Scientist: The target is a STAS/SEC14 domain-containing protein from Lysobacter: MRSTVKVIPDTDIIELRYAGEIDFAARIAALDDLEHRYQRDGFRRVLVNYTSAWPAEEQPGMAARFLDKLTALQFPRGARIAFLNQPDAHMAASEPVAAGFGYRMRKFRERTEAIAWLLETGP

The starting minibinder is: MSFVDRLERFFARQFRRRMRAARKIPDPETRRAKKKALRIDYKGLMDVIERLRREERERRRRRRRR

Co-folded model of the target and the binder:
Amino acid sequence: MRSTVKVIPDTDIIELRYAGEIDFAARIAALDDLEHRYQRDGFRRVLVNYTSAWPAEEQPGMAARFLDKLTALQFPRGARIAFLNQPDAHMAASEPVAAGFGYRMRKFRERTEAIAWLLETGP
Amino acid sequence: MSFVDRLERFFARQFRRRMRAARKIPDPETRRAKKKALRIDYKGLMDVIERLRREERERRRRRRRR
Repeated sequence: MRSTVKVIPDTDIIELRYAGEIDFAARIAALDDLEHRYQRDGFRRVLVNYTSAWPAEEQPGMAARFLDKLTALQFPRGARIAFLNQPDAHMAASEPVAAGFGYRMRKFRERTEAIAWLLETGP
Repeated sequence: MSFVDRLERFFARQFRRRMRAARKIPDPETRRAKKKALRIDYKGLMDVIERLRREERERRRRRRRR
């Protein structure tokens, strides 16, 4: 299992944690799992944790499939998505997509800073 | 200004950068395979861009009819 989805204790933050070699297929599967859990609770705070993950070799065409999934995903307007220790090698169209769908994304290297930002209210 | 325009520019820049790097691969077979993979990815991404533009046009038309 290359990803887990859990709520951080005593918060409303959903943590999506990757471990090992992560390709677009693994990321699509993780978004499917997140989407399943998201619909009922209206989760507005997501921590995507790459601390124990590194990029895998991609099959041709998978970037488009990931973009399709990402653009179909429906977070609540004003949602916050924090990326912890995201590898530079990962393609991240995240900011343009987030802007188009009304949610926010930021990158962090420290877990406590990411959590603090996720818990902020307002813009 | 459009988020779809920004996304397209992002992928176009990424494609150009990665293609430049791929052209420097010494082994001809590996170089050819990498360039082909990059073209497949770019084509797929541009197809998604076109779909997003179509959806944006459709949303604007629906709002005008309300």

Colleague: All structures and binding changes here are computed, with no measurement to confirm them.

Scientist: The first variant makes F3Q and R51T in the binder. F3, on helix 1, rests against target G100 and F101, while R51, on helix 2, forms a salt bridge with target D68. What happens?

Colleague: Predicted affinity decreases sharply, and the binder has no reliable placement. Losing an aromatic contact and a charge pair together may be responsible. The starting sequence remains the working design.

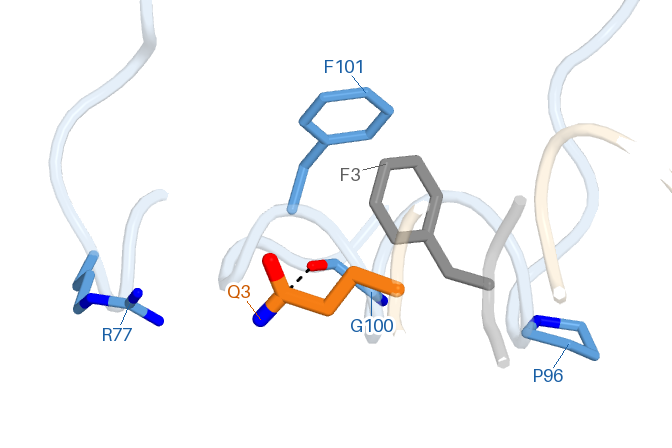
F3Q near target P96, G100 and F101, with the old side chain gray, the new one orange and target residues blue. Throughout, dashed lines are the polar contacts of just the one model drawn; the description keeps to bonds found in a majority of the models.

Scientist: What about L38N and D47K, at helix 2 positions without steady target contact?

Colleague: The pair is expected to help, and both enter the working design. Neither new residue holds a contact either, so the interface doesn't explain the gain.

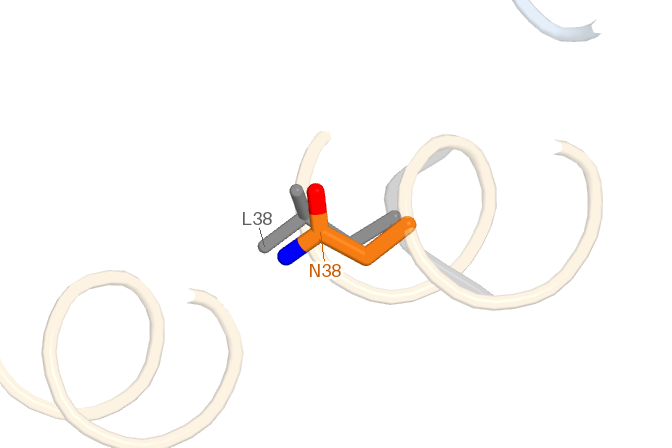
L38N, with no target residue close enough to draw.

Scientist: Next come F11H and L45R. Binder F11 touches target L67 and A93, and binder L45 touches target A64 and L67.

Colleague: They are expected to hurt badly. R45 keeps both partners, but H11 loses A93, and binder L7 loses target V97. Polar side chains probably suit this nonpolar patch poorly.

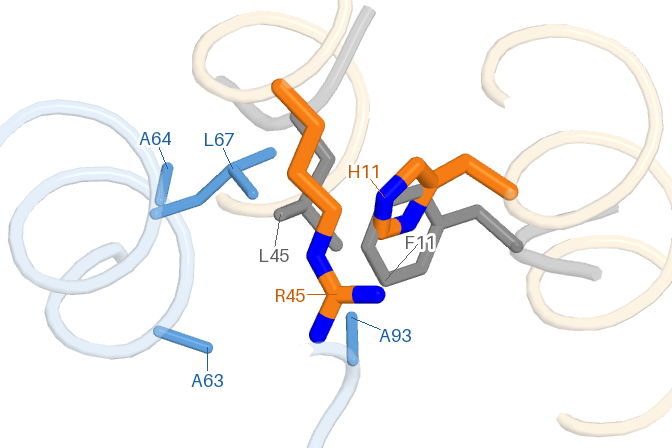
L45R and F11H beside target A63, A64, L67 and A93.

Scientist: And L7I alone? That leucine lies against target P96 and V97.

Colleague: Predicted affinity decreases. Isoleucine reaches the same residues, so the contacts give no clear reason, though branching nearer the backbone may fit this helix less well.

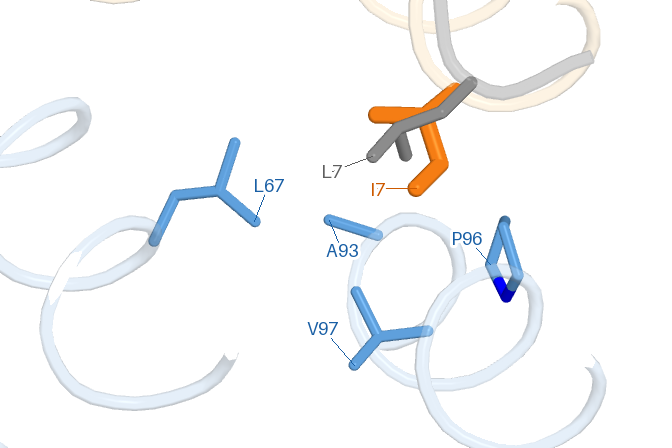
L7I among target L67, A93, P96 and V97.

Scientist: Now A12S, M19F, D41F and L45W. Binder A12 and M19 have no steady partners, D41 hydrogen-bonds to the backbone of target G61, and L45 meets target A64 and L67.

Colleague: There is a large decrease in predicted affinity, and no dependable bound arrangement emerges. Phenylalanine cannot make that hydrogen bond, and tryptophan may crowd the surface, but neither effect is isolated.

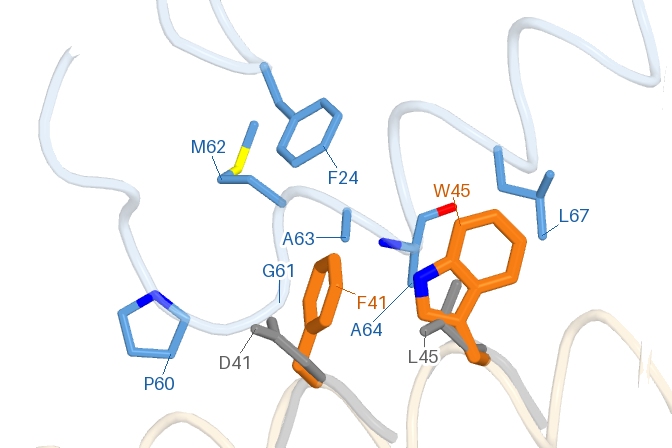
L45W and D41F, laid onto the earlier design's pose, near target P60, G61, A64 and L67.

Scientist: How does F3W fare, where phenylalanine touches target G100 and F101?

Colleague: It is expected to help and joins the working design. Tryptophan keeps both contacts and adds target V97, so its larger ring probably covers more nonpolar surface.

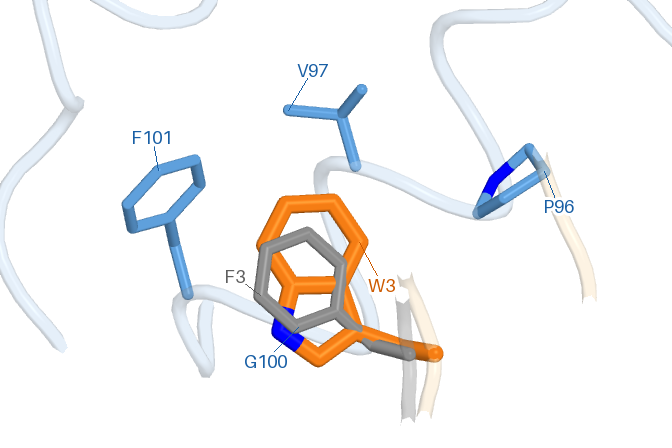
F3W beside target P96, V97, G100 and F101.

Scientist: R17E reverses a charge on helix 1, at a position with no steady target partner. Does it matter?

Colleague: Predicted affinity is essentially unchanged. Glutamate finds no partner either, and the working design keeps R17.

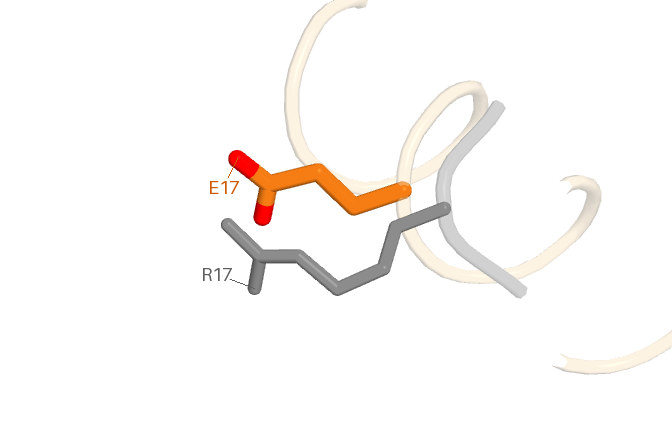
R17E, with no target residue near enough to show.

Scientist: Suppose R17E comes with F11Y, A37F and R65G. Binder F11 touches target L67 and A93, A37 touches target P60, and neither arginine has a lasting contact.

Colleague: Predicted affinity increases, and all four mutations carry forward. F37 spreads across the target loop at E58, Q59 and P60, Y11 keeps only L67, and binder V48 gains target A64. E17 and G65 stay unengaged. Broader loop coverage is a plausible cause, though no variant isolates it.

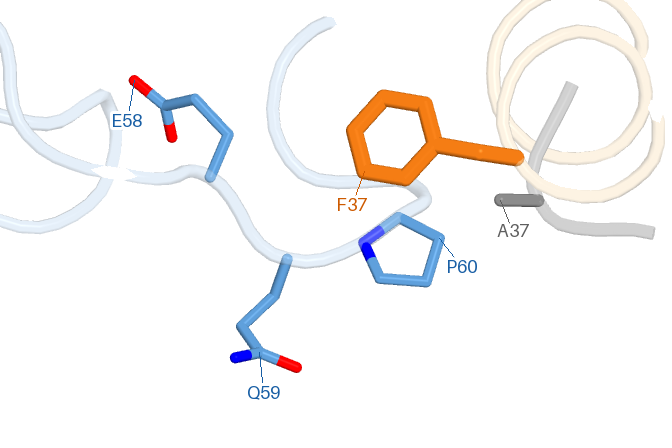
A37F beside target E58, Q59 and P60.

Scientist: What of F10I, F37T, L45Q and L52I? Binder F10 sits on target A92 and A93, F37 on that loop, L45 on target A63, A64 and L67, and L52 on target T71.

Colleague: This set is expected to hurt greatly. I10 shifts to target P96, T37 keeps only P60, and Q45 only A64. I52 still meets T71, but binder V48 loses A64. Smaller or more polar side chains probably thin the packing in several places.

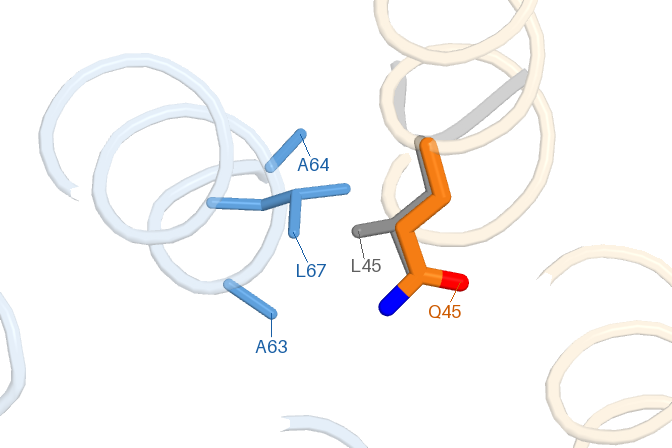
L45Q beside target A63, A64 and L67.

Scientist: Another variant combines F10E, F37V, I40E and L45W. Binder I40 leans on target P60, and the others have the contacts just described.

Colleague: Predicted affinity falls steeply. On the target, E10 retains only A93, V37 only P60, and E40 merely grazes P60, while W45 loses L67. Binder L7 gains A93 and V48 loses A64. The glutamates likely pay a price for bringing charge to nonpolar surfaces.

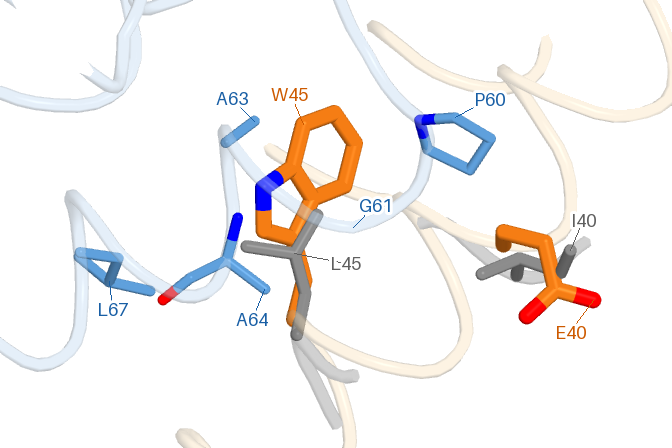
L45W and I40E near target P60, A63, A64 and L67.

Scientist: And L7Q? In the working design, L7 touches target L67, P96 and V97.

Colleague: That single mutation is expected to hurt severely. Glutamine holds only P96, and its amide is probably a poor match for this greasy site.

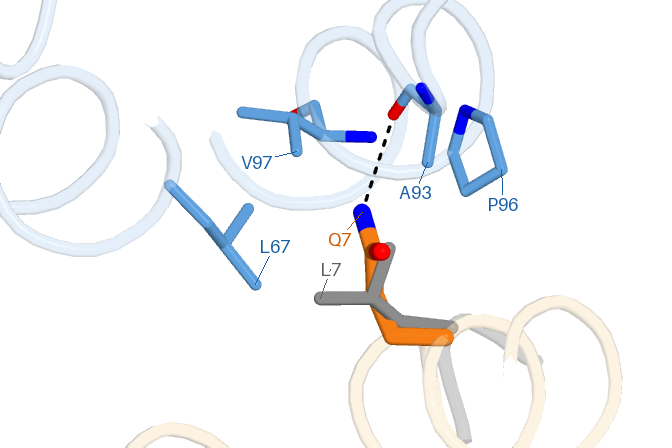
L7Q among target L67, A93, P96 and V97.

Scientist: Consider F10Y, D41N, L45F and V48A. Binder F10 covers target A92 and A93, and D41 bonds to target G61. Binder L45 and V48 share target A64 and L67, and also reach A63 and D68 respectively.

Colleague: Predicted affinity decreases greatly. Y10 and N41 preserve the old interactions, but F45 loses L67 and A48 keeps only L67. That suggests poorer packing along this target helix.

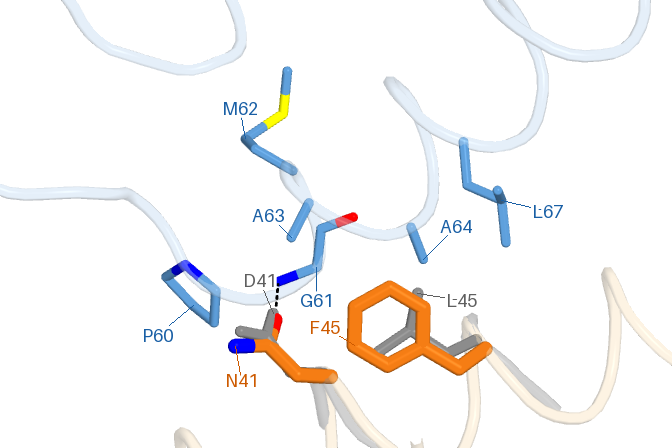
D41N and L45F near target G61, A63, A64 and L67.

Scientist: Then R6N, L7I, F10L and V48Y? Binder R6 just brushes target P96 and A99, and the others start with the partners already given.

Colleague: Together they are expected to hurt a great deal. Y48 touches target L67, D68 and V97 and hydrogen-bonds to T71. However, N6 has no steady contact, L10 only skims P96, binder I7, Y11 and L45 all lose L67, and W3 loses V97. The bulky tyrosine may displace its neighbours.

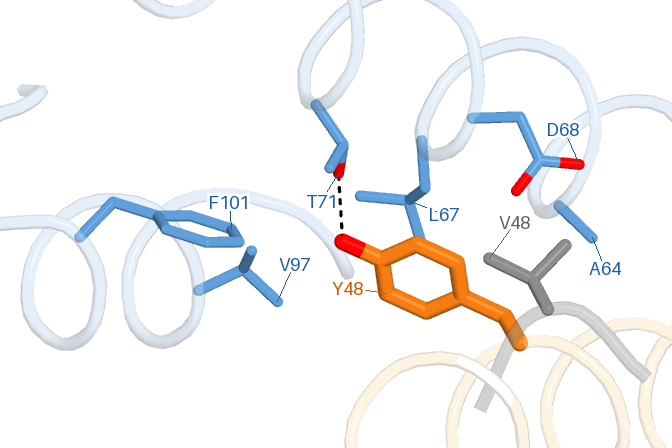
V48Y among target A64, L67, D68, T71 and V97.

Scientist: How about W3M with R51H? W3 covers target V97, G100 and F101, while R51 pairs with target D68 and hydrogen-bonds to T71.

Colleague: Predicted affinity drops sharply, leaving the binder's position uncertain. Methionine lacks the broad ring, and histidine is shorter than arginine and mostly uncharged, so either could contribute.

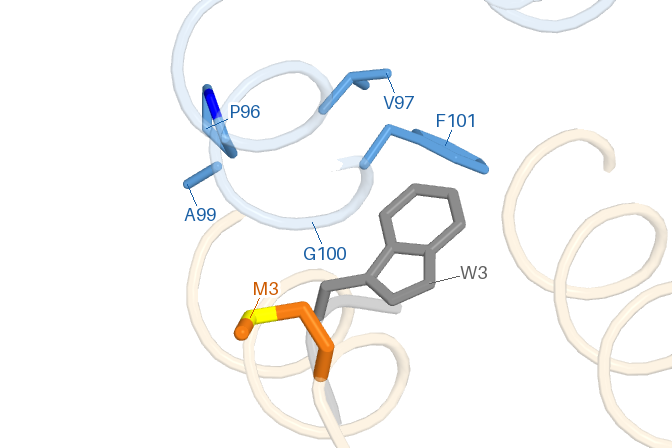
W3M beside target V97, G100 and F101.

Scientist: Take F37Y, D41P, G44F and R51M. Binder F37 and D41 hold the target loop, G44 lightly touches target A64, and R51 engages target D68 and T71.

Colleague: The combination is expected to hurt heavily, and no trustworthy complex is predicted. Proline may disturb helix 2, phenylalanine may not fit where glycine sat, and methionine cannot form the salt bridge.

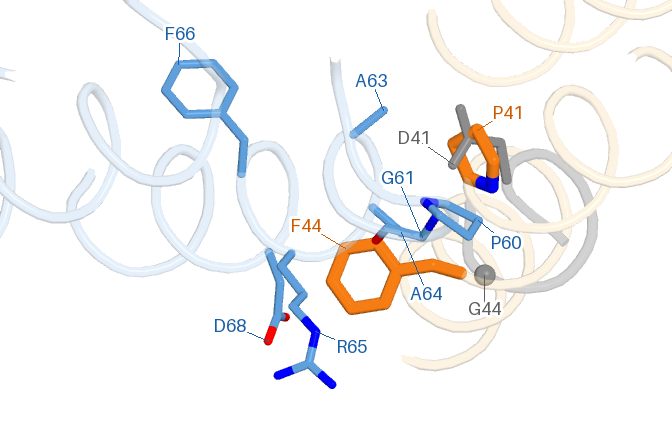
G44F and D41P, laid onto the earlier design's pose, near target P60, G61, A64 and D68.

Scientist: What does F10Y do by itself, where the ring meets target A92 and A93?

Colleague: Predicted affinity stays about level, so F10 remains. Tyrosine keeps both contacts, binder R51 gains a hydrogen bond to the backbone of target D68, and V48 loses target A64. The site seems to accept either ring.

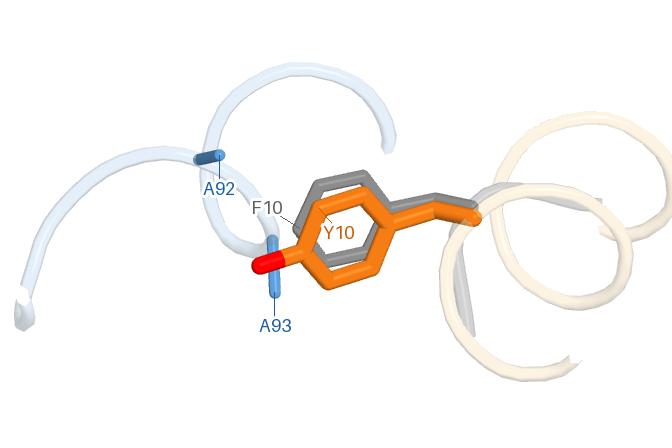
F10Y beside target A92 and A93.

Scientist: And L7Y, replacing the leucine against target L67, P96 and V97?

Colleague: Predicted affinity decreases by a wide margin. Tyrosine keeps those partners and even hydrogen-bonds to the backbone of target A93, but binder Y11 loses L67. The ring may be too large for the shared space.

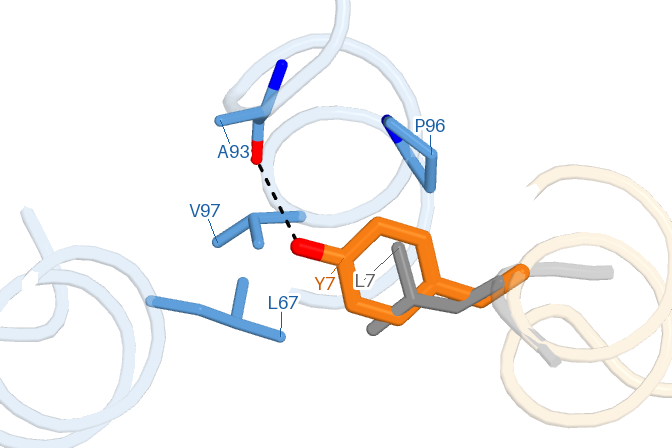
L7Y among target L67, A93, P96 and V97.

Scientist: What about R6M, L7I, F10Y and R51N? On the target, binder R6 grazes P96 and A99, L7 meets L67, P96 and V97, F10 covers A92 and A93, and R51 holds D68 and T71.

Colleague: They are expected to hurt. M6 settles against P96 and Y10 keeps its partners, but I7 loses L67 and N51 has no steady contact. Given the earlier single mutations, L7I is a likelier contributor than F10Y, and the lost salt bridge may add to the cost.

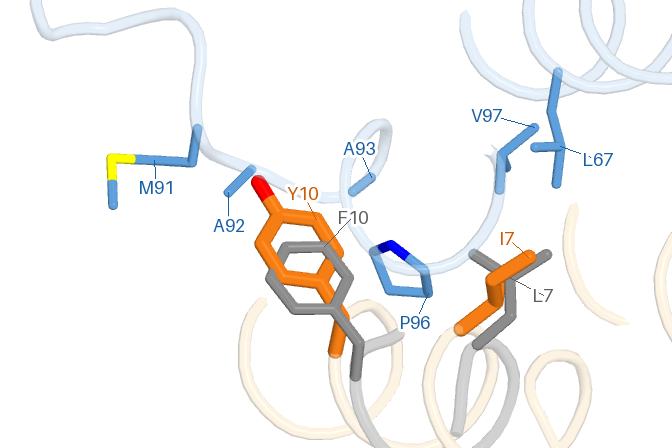
L7I and F10Y near target L67, A92, A93, P96 and V97.

Scientist: Which design comes out best overall?

Colleague: The working design with F3W, F11Y, R17E, A37F, L38N, D47K and R65G. Its predicted affinity is far above the start's, and its interface is confidently modelled: MSWVDRLERFYARQFRERMRAARKIPDPETRRAKKKFNRIDYKGLMKVIERLRREERERRRRRRGR

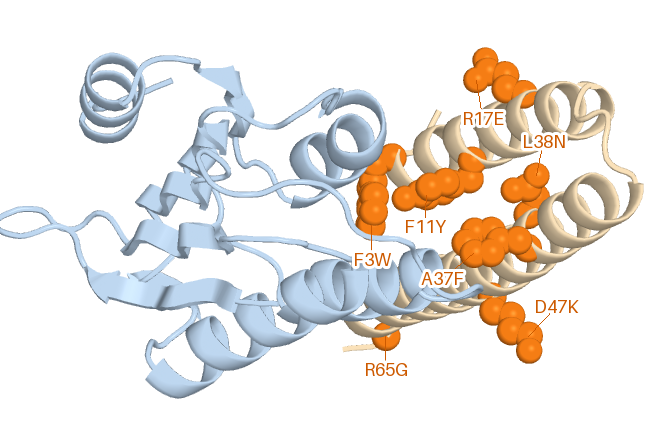
The final complex, with the target pale blue, the binder pale orange and side chains that differ from the start as orange spheres.

Scientist: So what does this target want from a binder?

Colleague: The predictions favor closely fitted nonpolar contacts. On helix 1, that means tryptophan at 3 against target V97, G100 and F101, leucine at 7 against target L67, P96 and V97, and phenylalanine or tyrosine at 10 and 11. On helix 2, they favor F37 and I40 at the target's P60 loop, with aliphatic L45, V48 and L52 along the target helix from A63 to T71. Binder D41 supplies a hydrogen bond to target G61, and R51 a salt bridge to target D68. The helix 2 preferences are less certain, because those mutations always come in groups.

The predictions argue against polar or charged replacements on the nonpolar patches, against isoleucine or tyrosine at 7, and against combinations that put large rings at 44, 45 or 48 or remove R51.